# Designing a minibinder against a strand edge and a helix face

The surface that the binder covers has two main parts: the edge of a β-strand, which offers backbone hydrogen bonds, and a neighbouring helix face rich in leucine, alanine and valine. It belongs to the target, an unannotated protein from an uncultured Microbacterium sp., of which the sequence here may be a single domain.

Target: MITRDDVARRGVDAVVHEALAIAGADGGPIHVDLDIDACDRSVAPACPASIPGGLSAYEMRQFARGFARDDRVSTIDLAEVDAGADTVDGRTIRLTALCVLEALAGLAVR

Starting binder, 92 residues: MLKAEVPLTEGFIMRIRMKGSPEQIGQFINEIVDKANDDKFMKQLVKYEKDKDFDAKILKKHTAKLLKQLKKEYKKVVKEAEKEEKKSGGHN

Modelled complex:
């Protein structure tokens, strides 16, 4: 089980490494569901309940890049993004756009 | 709704599914365009890749491919919104 406290204590890179080791244990391709609105989970299929308050925007961006960098990851899915529920400053749209660019940067180093 | 599925390499697909008005979804695409054209932002974005043979041409290729597909799907969002406006719009 990987928690928000684990991310704060260990950093995003360590958490990504462990999540990919767990998800890739059966040798199949890994698909990642990156839930921007929650900012707290759905990064890997085995990830359990999150801590209230969720991940910071920068931590979410680093997850997007970290998963995209690993060639075991065949899909990153930015689903359930509801721009209609966004704040006036468009924070969900902006975070989603940044996560896309982070993933593209990660993919480019494969 | 924006629904994009973009095969960027043989082994990697990016999927994006976003609800919103045409204005909001357009704002999302514009943010990507604006940041991709922001040299300071892009330099910072790739900062951690300096100890690898990072090729900015590959990043630009992926970005262009993604934006092409997003813009294609965005046209569908606009057409759907115009169709809904006609259905629910009365005279005037």
């Amino acid at each position: 089980m990987i928690t928000r406290d684990d991310v704060a204590r260990r950093g995003v890179d360590a958490v990504v490494h462990e999540a990919l080791a767990i998800a890739g244990a059966d040798g199949g391709p890994i698909h990642v569901d990156l839930d921007i609105d929650a900012c707290d989970r759905s990064v890997a299929p085995a990830c359990p309940a999150s801590i209230p308050g969720g991940l910071s925007a920068y931590e979410m961006r680093q997850f997007a890049r970290g998963f995209a960098r690993d060639d075991r990851v065949s899909t990153i899915d930015l689903a359930e993004v509801d721009a209609g529920a966004d704040t006036v400053d468009g924070r969900t749209i902006r975070l989603t756009a940044l996560c896309v660019l982070e993933a593209l940067a990660g993919l480019a180093v494969r | 709704m924006l629904k994009a599925e973009v095969p960027l390499t043989e082994g990697f697909i990016m999927r994006i599914r976003m609800k919103g008005s045409p204005e909001q979804i357009g704002q999302f695409i514009n943010e990507i365009v604006d940041k991709a054209n922001d040299d300071k932002f892009m330099k910072q974005l790739v900062k951690y890749e300096k100890d690898k043979d990072f090729d900015a041409k590959i990043l630009k290729k992926h970005t262009a491919k993604l934006l092409k597909q997003l813009k294609k799907e965005y046209k569908k969002v606009v057409k759907e919104a115009e169709k809904e406006e006609k259905k629910s719009g009365g005279h005037n």

The binder's second strand pairs with the target from S74 to V81, while its three helices cover the target from I93 to V109. All structures and binding effects here are computed, so treat them as plausible guesses rather than measurements. Each round makes one or more substitutions in the incumbent, the best design so far.

## The helices and the loop after the paired strand

Round 1 makes Q27N in the binder's first helix, where Q27 rests against target I93. For the Q27N variant, predicted affinity relative to the incumbent stays level. Asparagine, one methylene shorter, only grazes I93, which suggests that this contact contributes little. A tie leaves the incumbent in place.

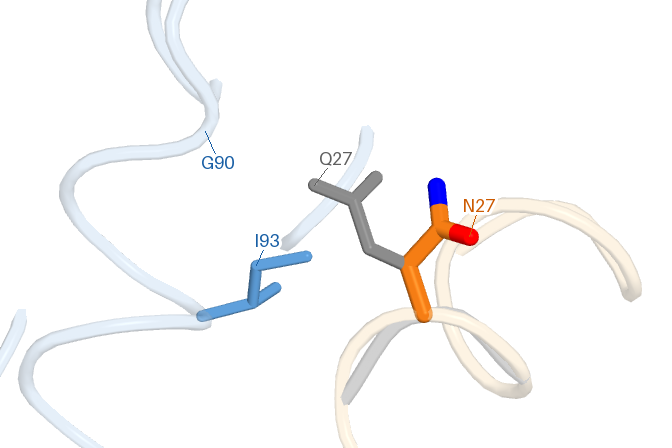
Q27N is shown with the old side chain in gray, the new one in orange, and target G90 and I93 in blue. Each close-up shows one of several predicted models, with close polar atoms joined by dashes; the text goes by what most predictions agree on, which may be fewer bonds.

Round 2 combines K19M and F41Q. Binder K19, in the loop, makes backbone hydrogen bonds with target V81 and A83 and touches D82; binder F41, in the second helix, covers target L98 and L101. With both substitutions, modelled affinity stays where it was. M19 keeps the loop contacts, as expected for bonds made by the backbone. Q41 has no lasting contact and binder L45 leaves target A105, so this packing appears dispensable.

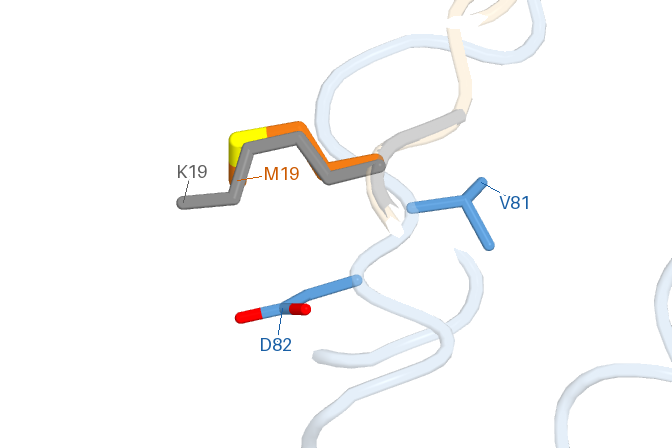
K19M is shown beside target V81 and D82.

Round 3 makes Y48F and L59I. Binder Y48, in a later loop, brushes target Y58, Q62 and R65, while L59 in the binder's third helix meets target L104. I'd call the pair neutral for predicted binding. F48 remains peripheral, and I59 contacts target A105 instead, probably trading one small hydrophobic contact for another.

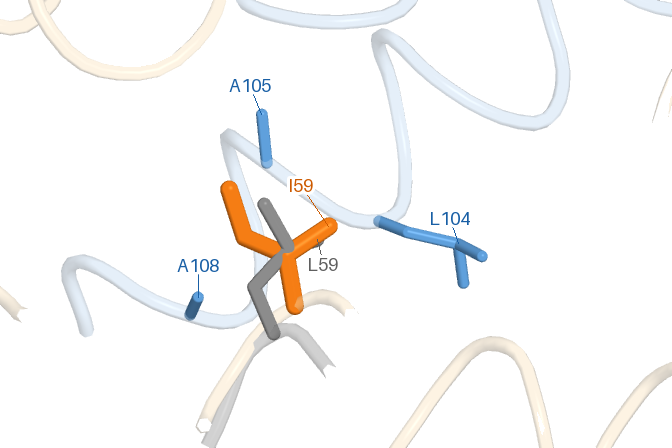
L59I is shown with target L104, A105 and A108.

Round 4 makes E31D in the first helix, where the glutamate lies against target R94 and A97. For this variant, computed affinity is level with the incumbent's. Aspartate keeps the charge but only skims target I93, R94 and A97, so close packing here seems unnecessary.

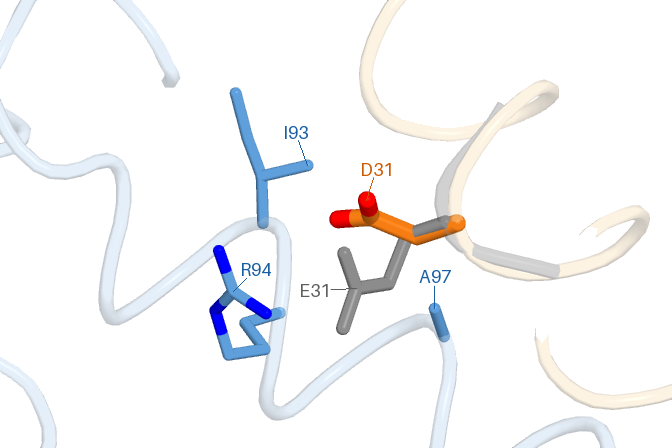
E31D is shown near target I93, R94 and A97.

Round 5 pairs K19R with L66I. Binder K19 follows the target from V81 to A83, and L66, in the third helix, just reaches target V100 and L104. With these substitutions, predicted affinity holds steady. R19 keeps the backbone bonds and forms a salt bridge with target E80, and I66 settles against target L104. Binder F41, H62 and T63 lose packing, however, which may offset the gains.

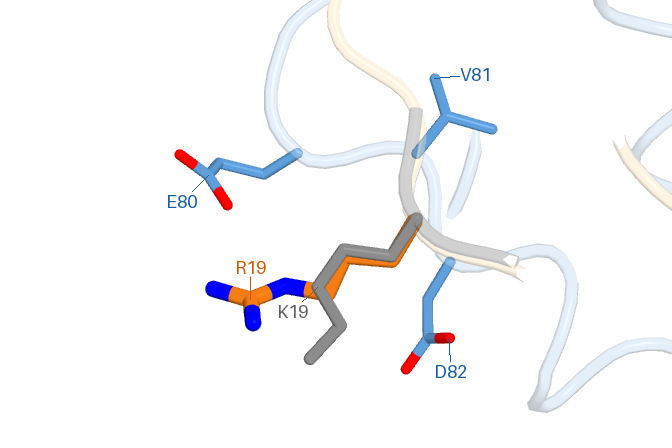
K19R is shown with target E80, V81 and D82.

Round 6 makes Q24S in the first helix. The glutamine touches target A83 and hydrogen-bonds to its backbone. I'd call Q24S neutral for modelled binding. Serine keeps the touch but loses the bond, while binder L59 picks up target A105. The bond is probably worth little, as is common where water can replace a partner.

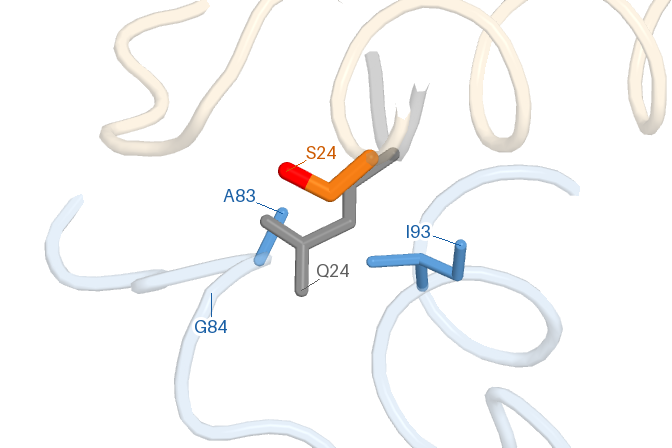
Q24S is shown with target A83, G84 and I93.

## The paired strand and the second helix

Round 7 combines M18A and L45F. Binder M18, on the strand, sits among target V81, A83 and T96. Binder L45, in the second helix, contacts target L101, E102 and A105, and its backbone bonds to target R65. For this variant, expected affinity stays level. F45 keeps those contacts, whereas A18 scarcely reaches V81. Binder M14 shifts to target A103 and L104, binder I16 takes over target V100, and binder R17 loses its backbone bond to target L78. Such repacking may compensate for the smaller side chain.

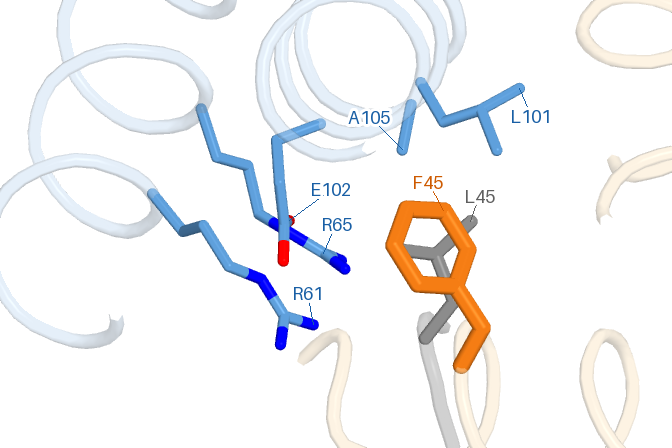
L45F is shown among target R61, R65, L101, E102 and A105.

Round 8 makes R15M and F41Y. Binder R15 pairs its backbone with target I76 and L78, lies across T75 and forms a salt bridge with D77; binder F41 covers target L98 and L101. With the pair, predicted affinity stays where it was. Both new residues preserve the packing, and the backbone pairing survives, so the lost salt bridge appears expendable in this setting. The starting design remains the incumbent.

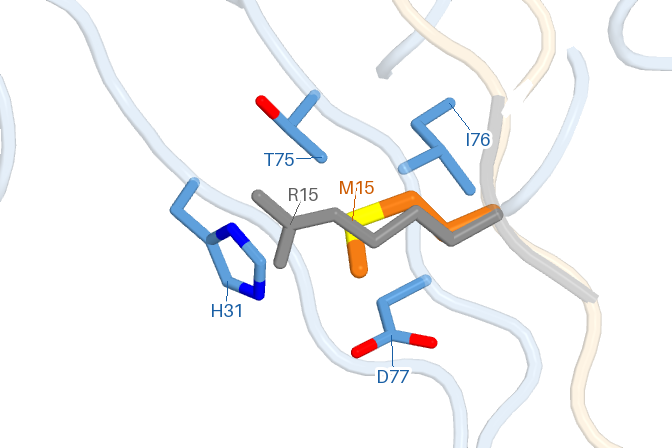
R15M is shown with target H31, T75, I76 and D77.

## Around the end of the target helix

Round 9 makes D55R in the third helix, where the aspartate has no stable contact with the target. I'd call D55R a winner for predicted binding. Arginine hydrogen-bonds to the backbone of target A108 and leans on V109. The C-terminal end of a helix exposes carbonyl oxygens, which likely suit a long, positive donor better than a short acid. Packing also shifts elsewhere: binder M14, Q24 and L59 gain contacts, while E31, I32 and K35 lose some. The D55R design becomes the incumbent.

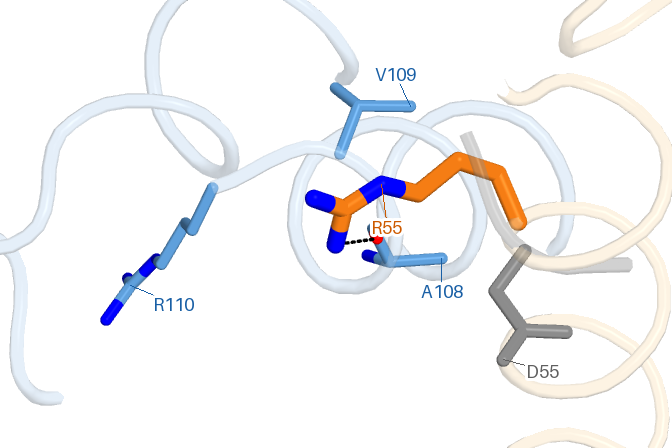
D55R is shown beside target A108, V109 and R110.

Round 10 combines L8D and E49R. Binder L8, on the first strand, touches target L107, and binder loop residue E49 touches target V109. For this variant, predicted affinity relative to the incumbent falls. R49 still reaches V109, but D8 and its neighbour T9 both lose L107, and binder R15 loses its salt bridge to target D77. Placing a charge beside a hydrophobic patch is a plausible cause, although neither substitution is tested alone.

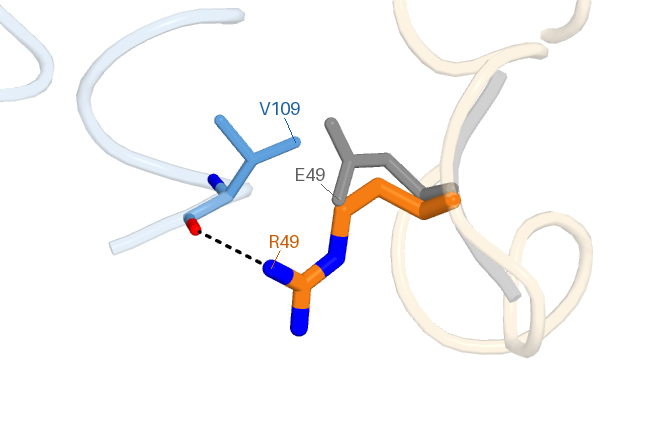
E49R is shown next to target V109.

Round 11 makes F12Q on the paired strand, where the ring lies among target V73, S74, I76 and L107. With F12Q, modelled affinity falls. Glutamine hydrogen-bonds to target R110 and to the backbone of V73, but gives up the ring's packing. Those polar bonds apparently cannot replace a hydrophobic group bridging the target's strand and helix.

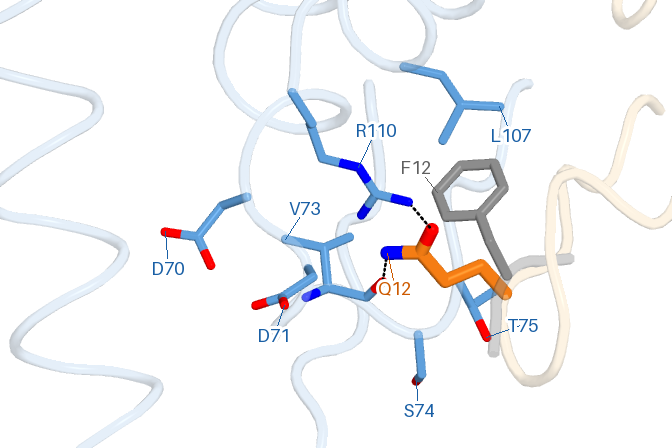
F12Q is shown with target residues including V73, S74, L107 and R110.

## Along the strand edge and its flanking helices

Round 12 makes R15V, replacing the arginine that spans target T75 and D77 and pairs its charge with the latter. I'd call R15V neutral for computed binding. Valine, a good strand former, still touches D77 and keeps the backbone bonds to target I76 and L78. As in round 8, the backbone seems to matter more here than the charge.

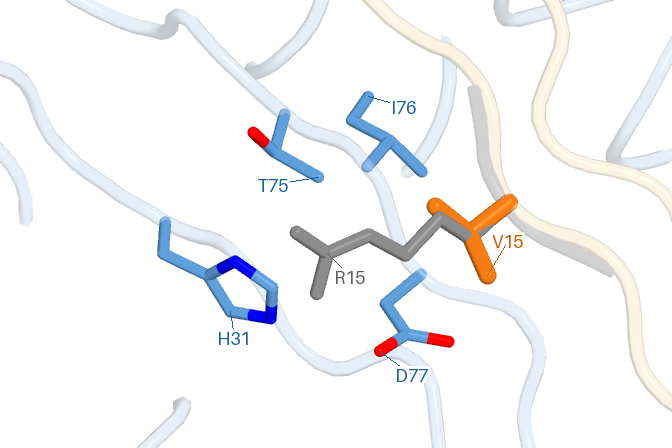
R15V is shown with target H31, T75, I76 and D77.

Round 13 makes F12Y and H62D. Binder F12 bridges target V73, S74, I76 and L107, while H62, in the third helix, rests on target L107 and A108. For this variant, predicted affinity drops below the incumbent's. Tyrosine keeps the ring's contacts and adds target R110, whereas D62 only brushes target L104 and L107. A short acid facing a nonpolar surface is the likelier cause, but a cost from the tyrosine hydroxyl cannot be excluded.

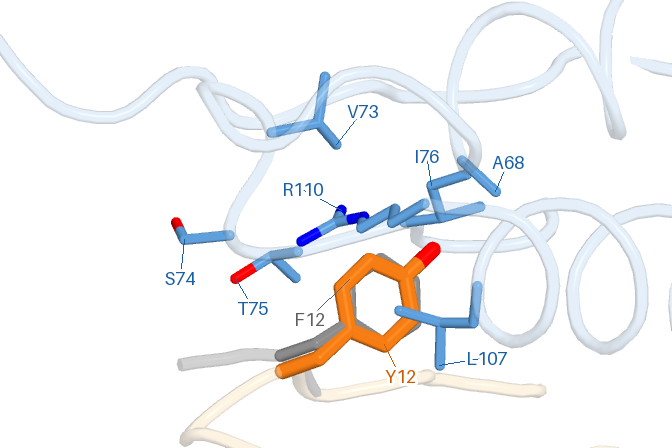
F12Y is shown with target residues including V73, S74, I76, L107 and R110.

Round 14 combines F12Q with Q24E, replacing the same ring along with the glutamine that bonds to the backbone of target A83 and now also touches I93. With both, expected affinity falls. Q12 contacts only target R110, E24 moves its hydrogen bond to the backbone of target G84, and binder R17 loses its backbone bond to target V81. Since F12Q alone is unfavorable, the missing ring could account for the result.

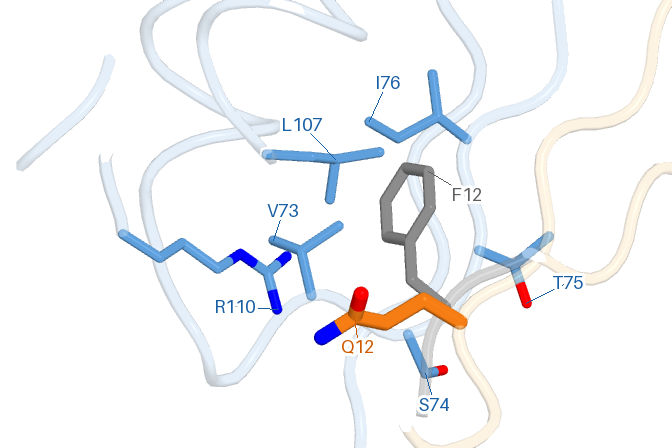
F12Q is shown among target V73, S74, T75, I76, L107 and R110.

Round 15 makes R15H and R17L. Both arginines form salt bridges with target D77, and their backbones pair with target I76, L78 and V81. I'd call this combination a loser for predicted binding, by a large margin. No reliable bound arrangement emerges, so there are no new contacts to interpret. Removing both positive partners of D77 may be too much, or these particular replacements may disturb the strand.

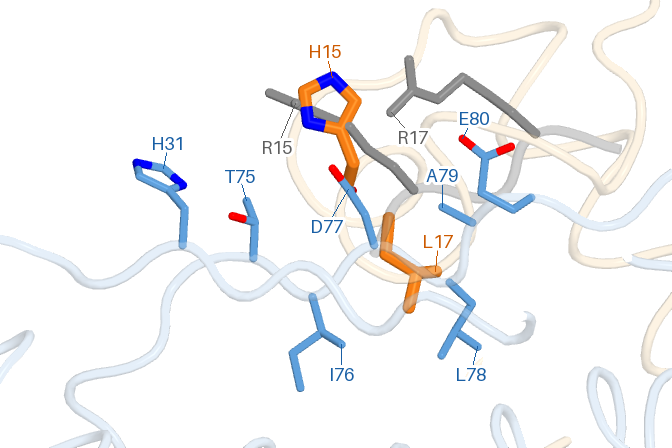
R15H and R17L are shown with target H31 and the stretch from T75 to E80.

Round 16 makes L59M in the third helix, where leucine contacts target L104 and A105. For the L59M variant, modelled affinity stays level. Methionine keeps both and also reaches target L101. Together with round 3, this suggests that several medium-sized hydrophobic residues serve equally well. The incumbent still carries D55R alone.

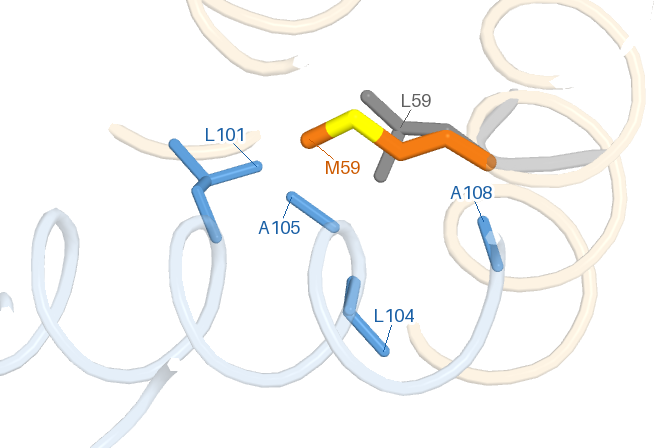
L59M is shown against target L101, L104, A105 and A108.

Round 17 combines I13T and R17E on the paired strand. Binder I13 makes backbone bonds with target S74 and I76. Binder R17 makes them with target L78 and V81, touches A79 and forms a salt bridge with D77. With the pair, predicted affinity rises, and this design becomes the incumbent. The backbone bonds and the A79 contact persist while that salt bridge disappears, so the contacts do not explain the gain. Threonine may suit an exposed strand position, or E17 may pair favorably with binder R15, but neither substitution can be credited alone.

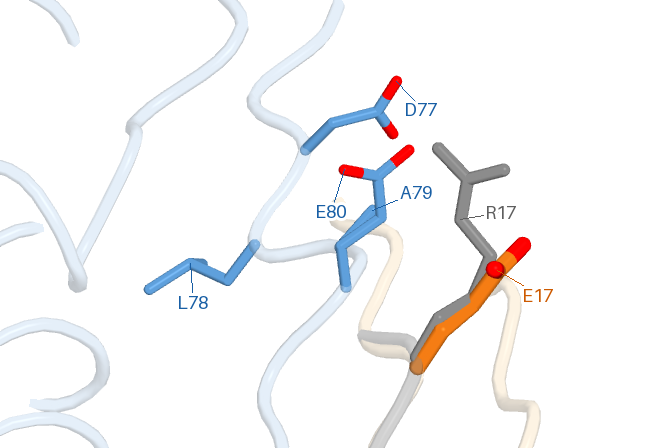
R17E is shown with target D77, L78, A79 and E80.

Round 18 makes L8I and I58T. Binder L8 touches target L107, and I58, in the third helix, touches target A108. I'd call the pair neutral for predicted binding, and the incumbent stays. I8 keeps L107 and adds target L104, T58 keeps A108, and some nearby packing shifts. Both replacements probably preserve enough nonpolar surface to do the same job.

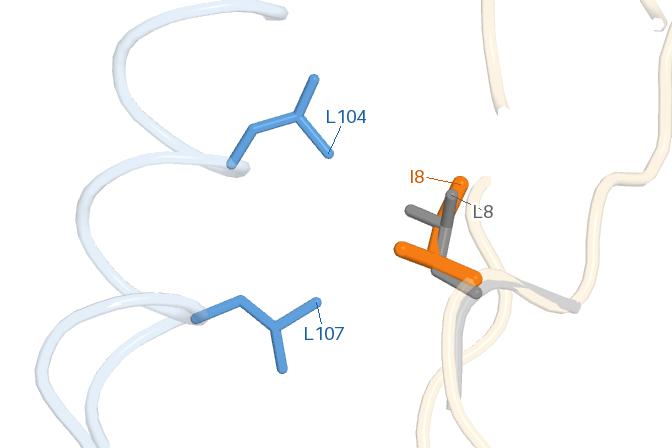
L8I is shown beside target L104 and L107.

## The whole interface

The best design overall comes from round 17. It carries I13T, R17E and D55R, has a confidently modelled interface, and is predicted to bind better than the starting design.

Final binder: MLKAEVPLTEGFTMRIEMKGSPEQIGQFINEIVDKANDDKFMKQLVKYEKDKDFRAKILKKHTAKLLKQLKKEYKKVVKEAEKEEKKSGGHN

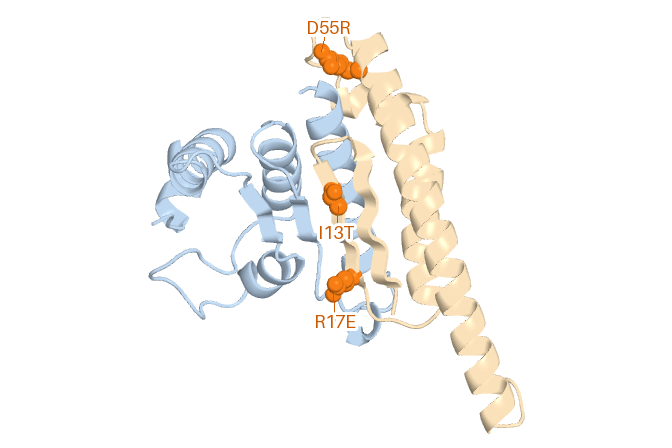
The final complex is shown with the target in pale blue, the binder in pale orange, and the side chains changed by I13T, R17E and D55R as orange spheres.

The predictions favor a binder whose backbone, at positions 13, 15, 17 and 19, pairs with the target from S74 to A83. Side chains there have some freedom: position 15 accepts valine or methionine while R17 is present, and T13 with E17 is favored while R15 is present.

Against the target helix, the predictions favor phenylalanine at binder position 12 and arginine at 55, which reaches the backbone at the helix end. These preferences rest on single substitutions. Paired changes suggest, less firmly, keeping leucine or isoleucine at 8 and histidine at 62, while 59 accepts leucine, isoleucine or methionine. Shorter side chains at 24, 27 and 31 make little predicted difference.

The predictions disfavor trading the ring at binder position 12 for glutamine, probably also placing aspartate at 8 or 62 beside target L107, and most strongly combining R15H with R17L on the paired strand.